# Heavy metal-dependent transcription regulator 2: a minibinder, one variant at a time

The target is heavy metal-dependent transcription regulator 2, from Pseudomonadota; the chain shown may be one domain of it.

Target sequence: MNIGEAASVSGVSTKMIRHYEGLALLPQVSRTSSGYRQYSDKDVSRLRFIRHGRDLGFSLDRISELLDLWQNRERSSRQVKALAQAHIVELDEKLKELQEMKAALEHLMHNCNGDDRPDCPIIESLASEAAVRDGANNAHARKTLPDKRRKPAR

Starting minibinder sequence: MTPYDRLIQRLFDGFMAGRLTRADVARILREEGEAAPSPLEFYRRARDATQAGLDAYDGPLTDPVFLFFEFAFGYSQDLIDEAERALAQ

Co-folded model of the target and the binder:
């Protein structure tokens, strides 16, 4: 089938199909004598697999590993289960990080007056380089909120 | 502007504003199609409306605009497949 037909039946846009081909995720798309791409039912199945893997939050590197295991008829369900378990652990870690980010923002919101004053701890925290660290393993560093009693003289 | 274009526009606006998640977009598409006289025709028209958005878009594939249309396109096809299976039983 042509790229438009493949997009319709796979639910992957033509832009994403071309992107996945460029990443070698569709290794054996054949061509007509006129040079047009021809997508097989296997190509469509791979496209659906990639789409659903992305919907579960897998990176493209992980999807590539899963595609290799899926194509390898000597694969064990133990290998697939191990990849899925590792992904669950990564999702749990991301959930914890997001909860910490949410808590940090709630703390900044608590200390922001939401009035006409020009100082805002939310903006100051976002503008600060102090929250950016080498080694990124401490991405949730909180910033001390500025003192709101600082007043300009009239 | 068709009813399908208006629905896709409402979903897009809600998604871009952070009021709607991908799960909300999926739920609303399904419910609107289930209420339509022909769910299969509705899902095909919704897919076509999302395709028009994908065709007009020419920015980064990581942009939320692209992510909305790509998701809605894929989910509309899932709904088409479900509706076709139901008719074949």
């Amino acid at each position: 089938m042509n790229i438009g037909e493949a997009a319709s039946v796979s639910g992957v846009s033509t832009k994403m199909i071309r992107h996945y081909e460029g990443l070698a995720l569709l290794p054996q798309v054949s061509r007509t004598s006129s040079g047009y791409r021809q997508y097989s039912d296997k190509d469509v199945s791979r496209l659906r697999f990639i789409r659903h893997g992305r919907d579960l939050g897998f990176s493209l590197d992980r999807i590539s590993e899963l595609l290799d295991l899926w194509q390898n008829r000597e694969r064990s369900s133990r290998q697939v289960k191990a990849l899925a378990q590792a992904h669950i652990v990564e999702l749990d870690e991301k959930l914890k990080e997001l909860q910490e980010m949410k808590a940090a923002l709630e703390h900044l919101m608590h200390n922001c007056n939401g009035d006409d004053r020009p100082d805002c701890p939310i903006i100051e925290s976002l503008a600060s380089e102090a929250a950016v660290r080498d080694g990124a393993n401490n991405a949730h560093a909180r910033k001390t909120l500025p003192d709101k009693r600082r007043k300009p003289a009239r | 502007m068709t009813p399908y274009d208006r629905l896709i526009q409402r979903l897009f606006d809600g998604f871009m504003a952070g009021r709607l998640t991908r799960a909300d977009v999926a739920r609303i598409l399904r419910e609107e199609g289930e209420a339509a006289p022909s769910p299969l025709e509705f899902y095909r028209r919704a897919r076509d409306a999302t395709q028009a958005g994908l065709d007009a878009y020419d920015g980064p594939l990581t942009d939320p605009v692209f992510l909305f249309f790509e998701f809605a396109f894929g989910y509309s096809q899932d709904l088409i497949d479900e509706a076709e299976r139901a008719l074949a039983q």

Every structure and every binding outcome described here is calculated by a model; none has been measured.

## 1. D63E/F66L/F73Y

What happens when three residues of the binder's helix 4 change together, D63 to E, F66 to L and F73 to Y?

Result: The D63E/F66L/F73Y variant is predicted to stabilize the complex, and it becomes the best design so far. In the starting design, D63 has no steady contact with the target; E63 forms a salt bridge with target R54. At position 66, F packs against target K15 and M16, while L keeps only M16. At position 73, F touches target A7, G11, V12 and S13, and Y keeps all but A7. The whole pose also shifts: binder Q51 gains a hydrogen bond to target T14, and binder L54 moves off target S13 onto K15 and M16. Binder L61 loses M16, and E70 loses its hydrogen bond to the backbone of S13. A likely contributor is the extra length of E63, which lets its negative charge reach the positive R54, but this variant alone cannot divide the credit among three mutations.

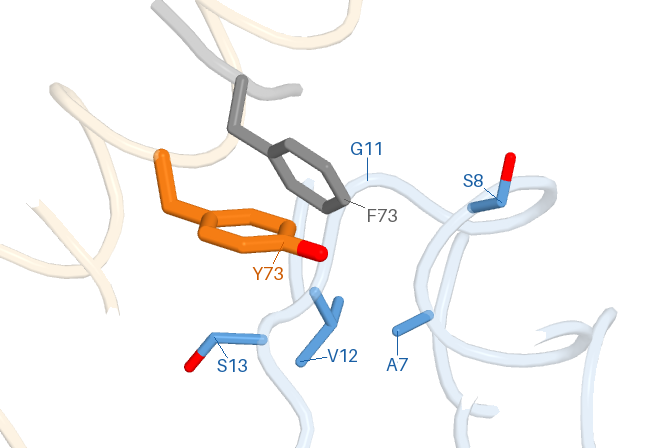
Close-up of F73Y with target A7, S8, G11, V12 and S13; the old side chain is gray, the new one orange and the target's residues blue. Only one of the repeated predictions is pictured each time, with dashes for its possible hydrogen bonds; a bond that most other predictions lack is treated as absent in the text.

## 2. L66R

Position 66, in helix 4, now holds L. What if it carries a long, positively charged R instead?

Result: L66R is predicted to destabilize the complex severely, so the best design so far keeps L66. There, L66 packs against target M16. With R66, the model finds no placement of the binder that it trusts, so no new contacts can be read. The probable reason is polarity: a charged side chain is a poor replacement for a nonpolar one resting on the nonpolar M16.

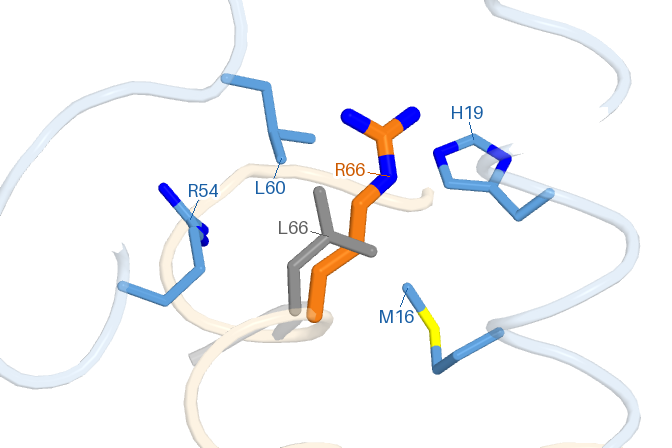
Close-up of L66R, the variant laid onto the earlier design's pose, with target M16, H19, R54 and L60.

## 3. Y73F

Does the hydroxyl of Y73, in helix 4, matter? The Y73F mutation removes it and leaves the aromatic ring.

Result: Y73F is predicted to leave the stability of the complex about where it was, and Y73 stays in the best design so far. Both side chains pack against target G11, V12 and S13. The shared aromatic ring probably does most of the work here, with the hydroxyl adding little. This also suggests that the gain in the first variant owes more to D63E, F66L or the two together than to F73Y.

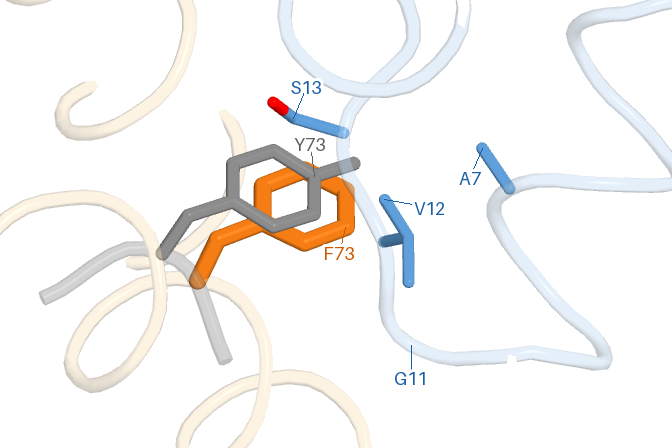
Close-up of Y73F with target A7, G11, V12 and S13.

## 4. Q77T

Q77 lies one helical turn beyond Y73 in helix 4. What does the shorter T do in its place?

Result: The Q77T variant is predicted to stabilize the complex, and it replaces the previous best design so far. Q77 packs against target S8 and G11; T77 keeps G11 and gives up S8. Meanwhile, binder Y73 gains contact with target A7. One reading is that the smaller side chain suits the close approach to G11, which has no side chain of its own, and lets Y73 settle more fully.

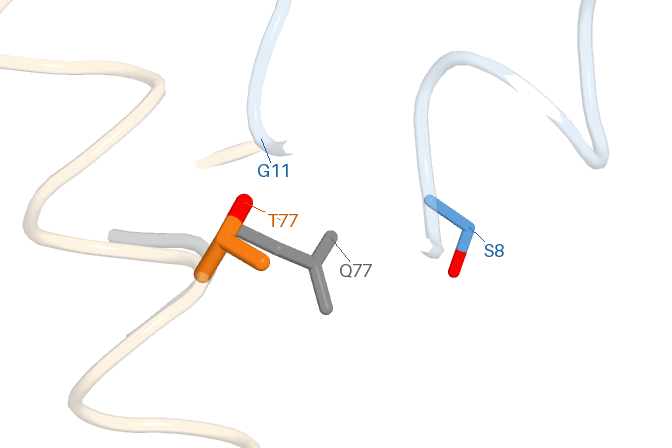
Close-up of Q77T with target S8 and G11.

## 5. R22E

R22 is in helix 2, away from the helix 4 positions tried above. What follows if its positive charge is reversed by R22E?

Result: This mutation is predicted to destabilize the complex by a wide margin, and R22 is retained. R22 packs against target D55, forms a salt bridge with it and hydrogen-bonds to its backbone. E22 has no steady contact with the target. Like charges offer a plausible explanation: E22 would bring a negative charge towards the negative D55.

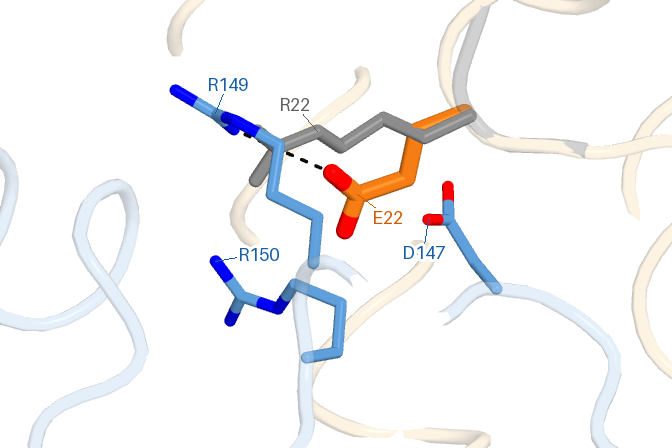
Close-up of R22E, the old binder laid onto the new pose, with target D147, R149 and R150.

## 6. R22H

What if the same helix 2 residue becomes H, a shorter side chain that does not carry E's negative charge?

Result: R22H is predicted to make no real difference to the stability of the complex, and the best design so far is unchanged. H22 loses everything R22 has at target D55: the packing, the salt bridge and the hydrogen bond to the backbone. Since losing those contacts costs so little here, the trouble with R22E probably comes from its negative charge more than from the missing salt bridge.

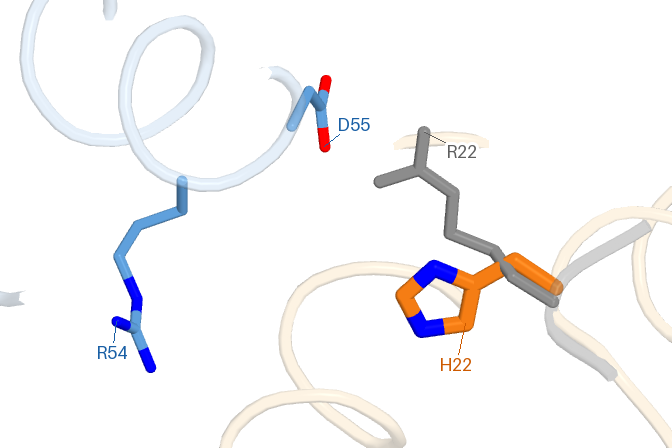
Close-up of R22H with target R54 and D55.

## 7. R22L/L54I/E63D

Three mutations arrive at once: R22L in helix 2, L54I in helix 3 and E63D in helix 4. How does the complex respond?

Result: The R22L/L54I/E63D variant is predicted to destabilize the complex strongly, and none of its mutations is carried forward. L22 has no steady contact, so the interactions with target D55 disappear. I54 keeps what L54 has: packing against target K15 and M16, and a hydrogen bond from the binder's backbone to K15. D63 makes only marginal contact with target R54, where E63 forms a salt bridge. The shorter acid probably falls short of R54, but the combination does not show which mutation does the most harm.

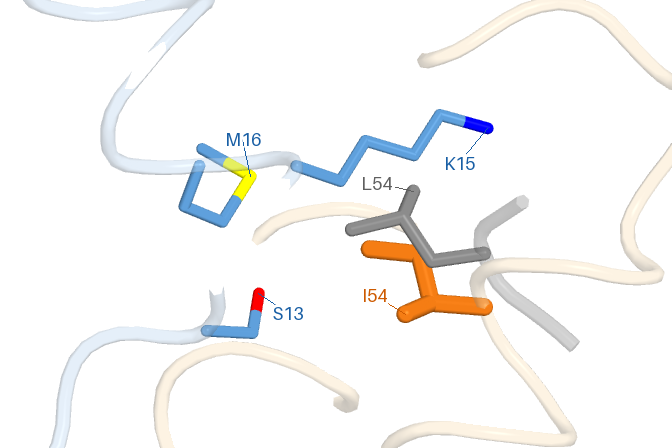
Close-up of L54I with target S13, K15 and M16.

## 8. Q51Y/G74Y/Y75F

Can larger aromatic residues serve at Q51 in helix 3 and G74 in helix 4, with Y75 beside it changed to F?

Result: Q51Y/G74Y/Y75F is predicted to destabilize the complex to a large degree, so all three original residues remain. In the best design so far, the Q51 side chain hydrogen-bonds to target T14 and to its backbone. G74 uses its own backbone to hydrogen-bond to target R51, and Y75 touches R51 only lightly. The variant yields no dependable pose, so its contacts are unknown. Added bulk at G74 may crowd the interface, but no single mutation can be blamed.

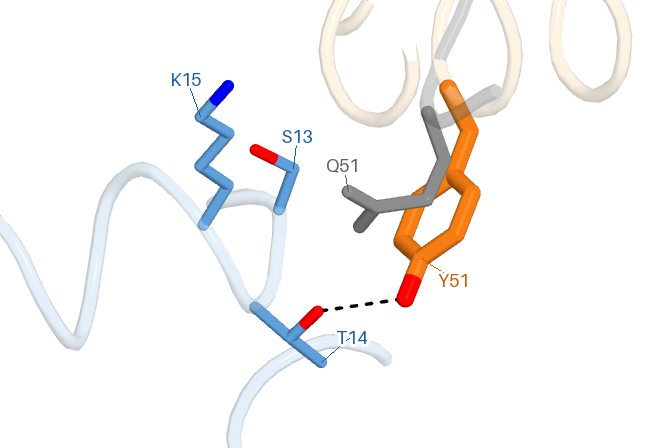
Close-up of Q51Y with target S13, T14 and K15.

## 9. Y73P

Position 73 has been tried with both F and Y. What does P do at this point in helix 4?

Result: Y73P is predicted to destabilize the complex drastically, and Y73 stays. Y73 packs against target A7, G11, V12 and S13, whereas the model cannot place the P73 variant with any assurance. P lacks the aromatic ring and also tends to break helices, so it probably harms both this contact and the helix that carries many of the others.

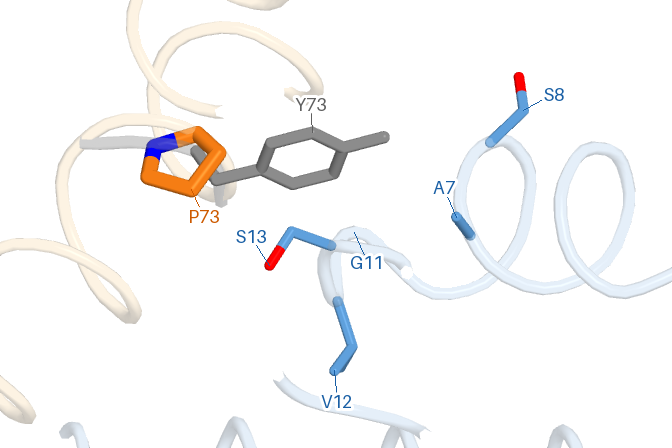
Close-up of Y73P, the variant laid onto the earlier design's pose, with target A7, S8, G11, V12 and S13.

## 10. L54F

L54 is in helix 3. How does the complex fare when F takes its place?

Result: L54F is predicted to stabilize the complex, and the variant becomes the best design so far. The direct contacts are the same in kind: both side chains pack against target K15 and M16, and the binder's backbone at this position still hydrogen-bonds to K15. Around it, binder Q51 now also packs against target T14, and binder L66 reaches target H19. The larger, nonpolar ring probably covers K15 and M16 more fully.

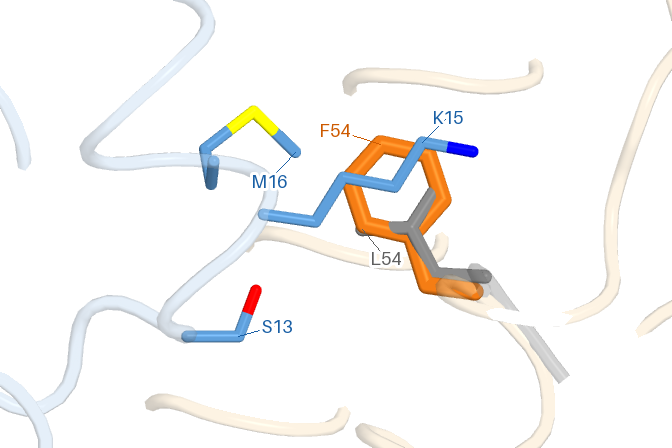
Close-up of L54F with target S13, K15 and M16.

## 11. E70F

E70 is an acidic residue in helix 4. Could a nonpolar aromatic, F, stand in for it?

Result: The E70F mutation is predicted to destabilize the complex heavily, and E70 is kept. E70 forms a salt bridge with target R54, hydrogen-bonds to target Y20 and packs against M16 and R54. The F70 variant has no pose the model can vouch for. F has no charge to pair with R54, which is the likeliest reason for the loss.

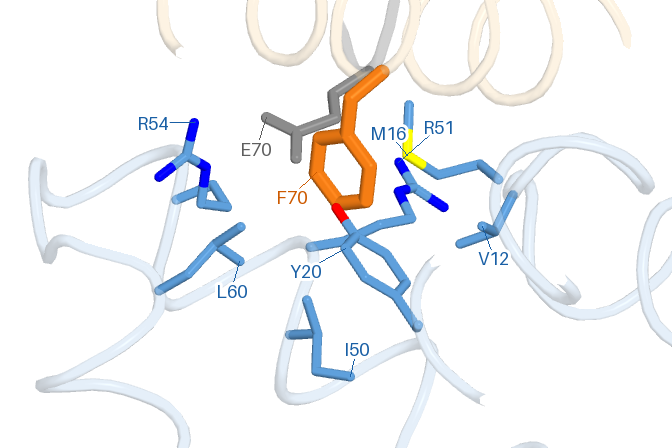
Close-up of E70F with target V12, M16, Y20, I50, R51, R54 and L60.

## 12. F54Y/L67Q/Y75E

What if F54 in helix 3 gains a hydroxyl as Y, while L67 becomes Q and Y75 becomes E in helix 4?

Result: F54Y/L67Q/Y75E is predicted to destabilize the complex greatly, and the best design so far stands. Y54 retains the packing against target K15 and M16 and the backbone hydrogen bond to K15. Positions 67 and 75 make only faint contact, with target R54 and R51 respectively, before and after. Elsewhere, binder R22 loses its packing and salt bridge with target D55, and Q51 loses its packing against T14. R22H gives up the D55 contacts without much cost, so these changes do not fully explain the drop, and the three mutations cannot be separated.

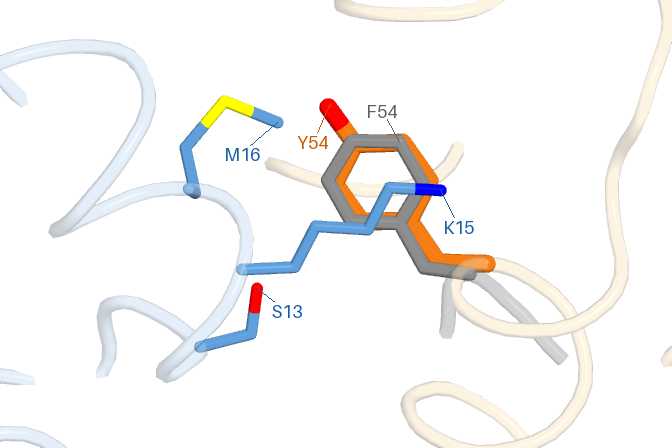
Close-up of F54Y with target S13, K15 and M16.

## 13. L66F

L66 in helix 4 can also be exchanged for a larger nonpolar residue. What does F do there?

Result: L66F is predicted to destabilize the complex by a large amount, so L66 remains. Both L and F pack against target M16 and H19. The differences lie elsewhere: binder R22 no longer packs against target D55, and L61 no longer packs against H19. F66 is perhaps too bulky for this spot, though the contacts alone do not account for so large an effect.

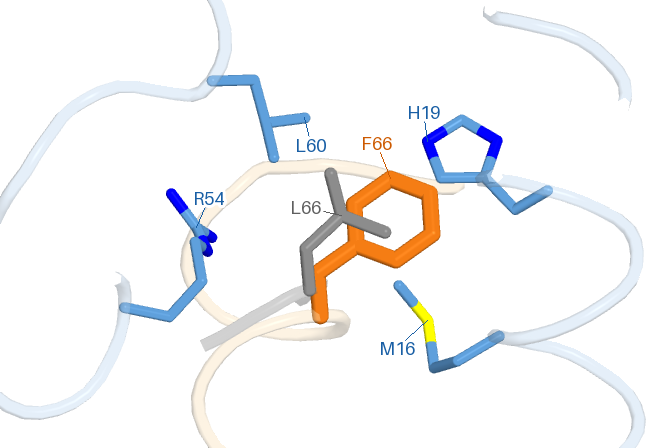
Close-up of L66F with target M16, H19, R54 and L60.

## 14. R22S

Back in helix 2, what happens when R22 becomes S, small, polar and uncharged?

Result: R22S is predicted to keep the complex about as stable as before, and R22 is retained. S22 has none of R22's contacts with target D55. As with H, the loss goes nearly unnoticed, which fits the view that the R22 salt bridge adds little overall.

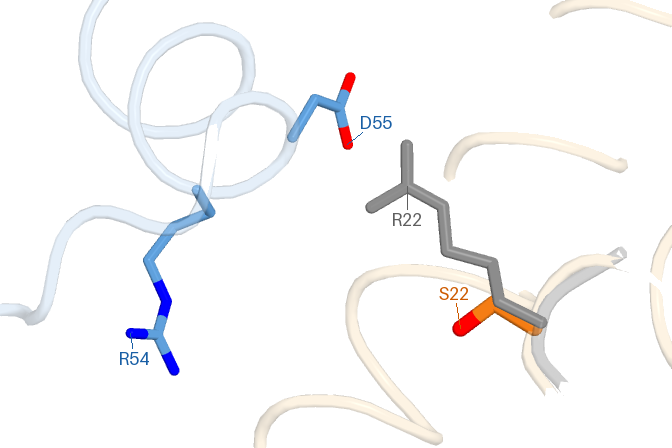
Close-up of R22S with target R54 and D55.

## 15. R22K/R47M/F54S

The last variant joins R22K in helix 2 with R47M and F54S in helix 3. What is the combined effect?

Result: R22K/R47M/F54S is predicted to destabilize the complex very substantially, and it is not carried forward. In the best design so far, R22 holds target D55, the R47 side chain hydrogen-bonds to target S8 and its backbone, and F54 packs against target K15 and M16. No trustworthy pose emerges for the variant. M47 cannot replace R47's hydrogen bonds and S54 is small and polar where F is large and nonpolar, so either could contribute, but their shares remain unknown.

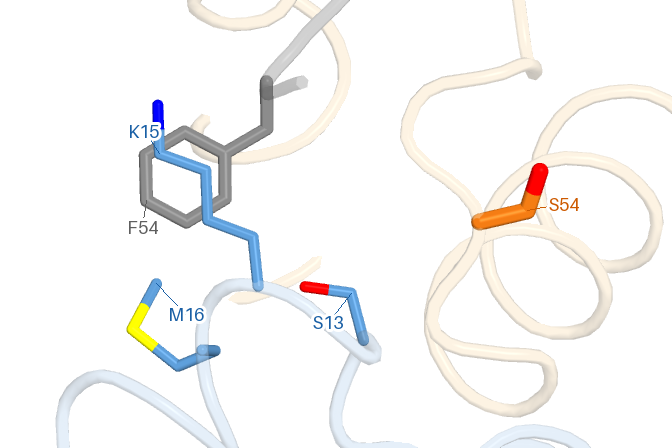
Close-up of F54S, the variant laid onto the earlier design's pose, with target S13, K15 and M16.

## The final design

The overall best is the variant reached with L54F. It differs from the start by L54F/D63E/F66L/F73Y/Q77T and is predicted to be far more stable in complex with the target.

Final minibinder sequence: MTPYDRLIQRLFDGFMAGRLTRADVARILREEGEAAPSPLEFYRRARDATQAGFDAYDGPLTEPVLLFFEFAYGYSTDLIDEAERALAQ

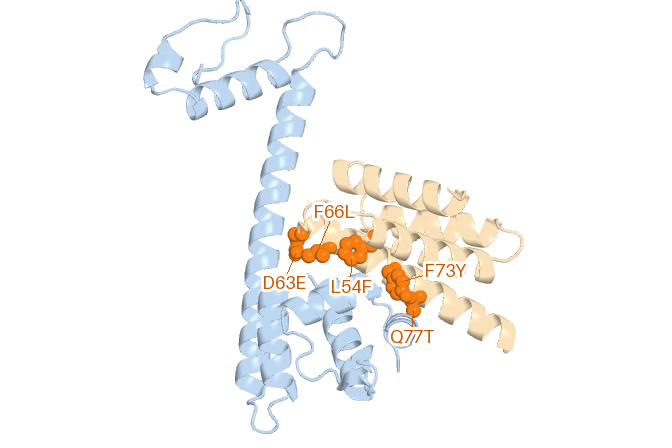
The whole final complex, target pale blue and binder pale orange, with the side chains that differ from the start shown as orange spheres.

## What this target wants from a binder

The predictions favor a nonpolar core over target K15, M16 and H19. At position 54, F does better than L; I, Y and S appear only in losing combinations, so their own effects are uncertain. Position 66 favors L, since both the charged R and the bulkier F do badly alone.

Next to this core, target R54 favors acids. E70 should stay, as F in its place is very costly. At position 63, E reaches R54 where D does not, although both comparisons include other mutations.

Along target A7, G11, V12 and S13, position 73 needs an aromatic ring: F and Y perform alike, and P is to be avoided. At position 77, close to G11, the shorter T is favored over Q.

Position 22, facing target D55, is forgiving. R, H and S come out about equal, but a negative charge there should be avoided. L and K are tried only in company, so they remain open questions.

Q51, R47 and G74 make hydrogen bonds that look worth keeping, to target T14, S8 and R51. Their mutations are tested only in combinations, so that advice is tentative.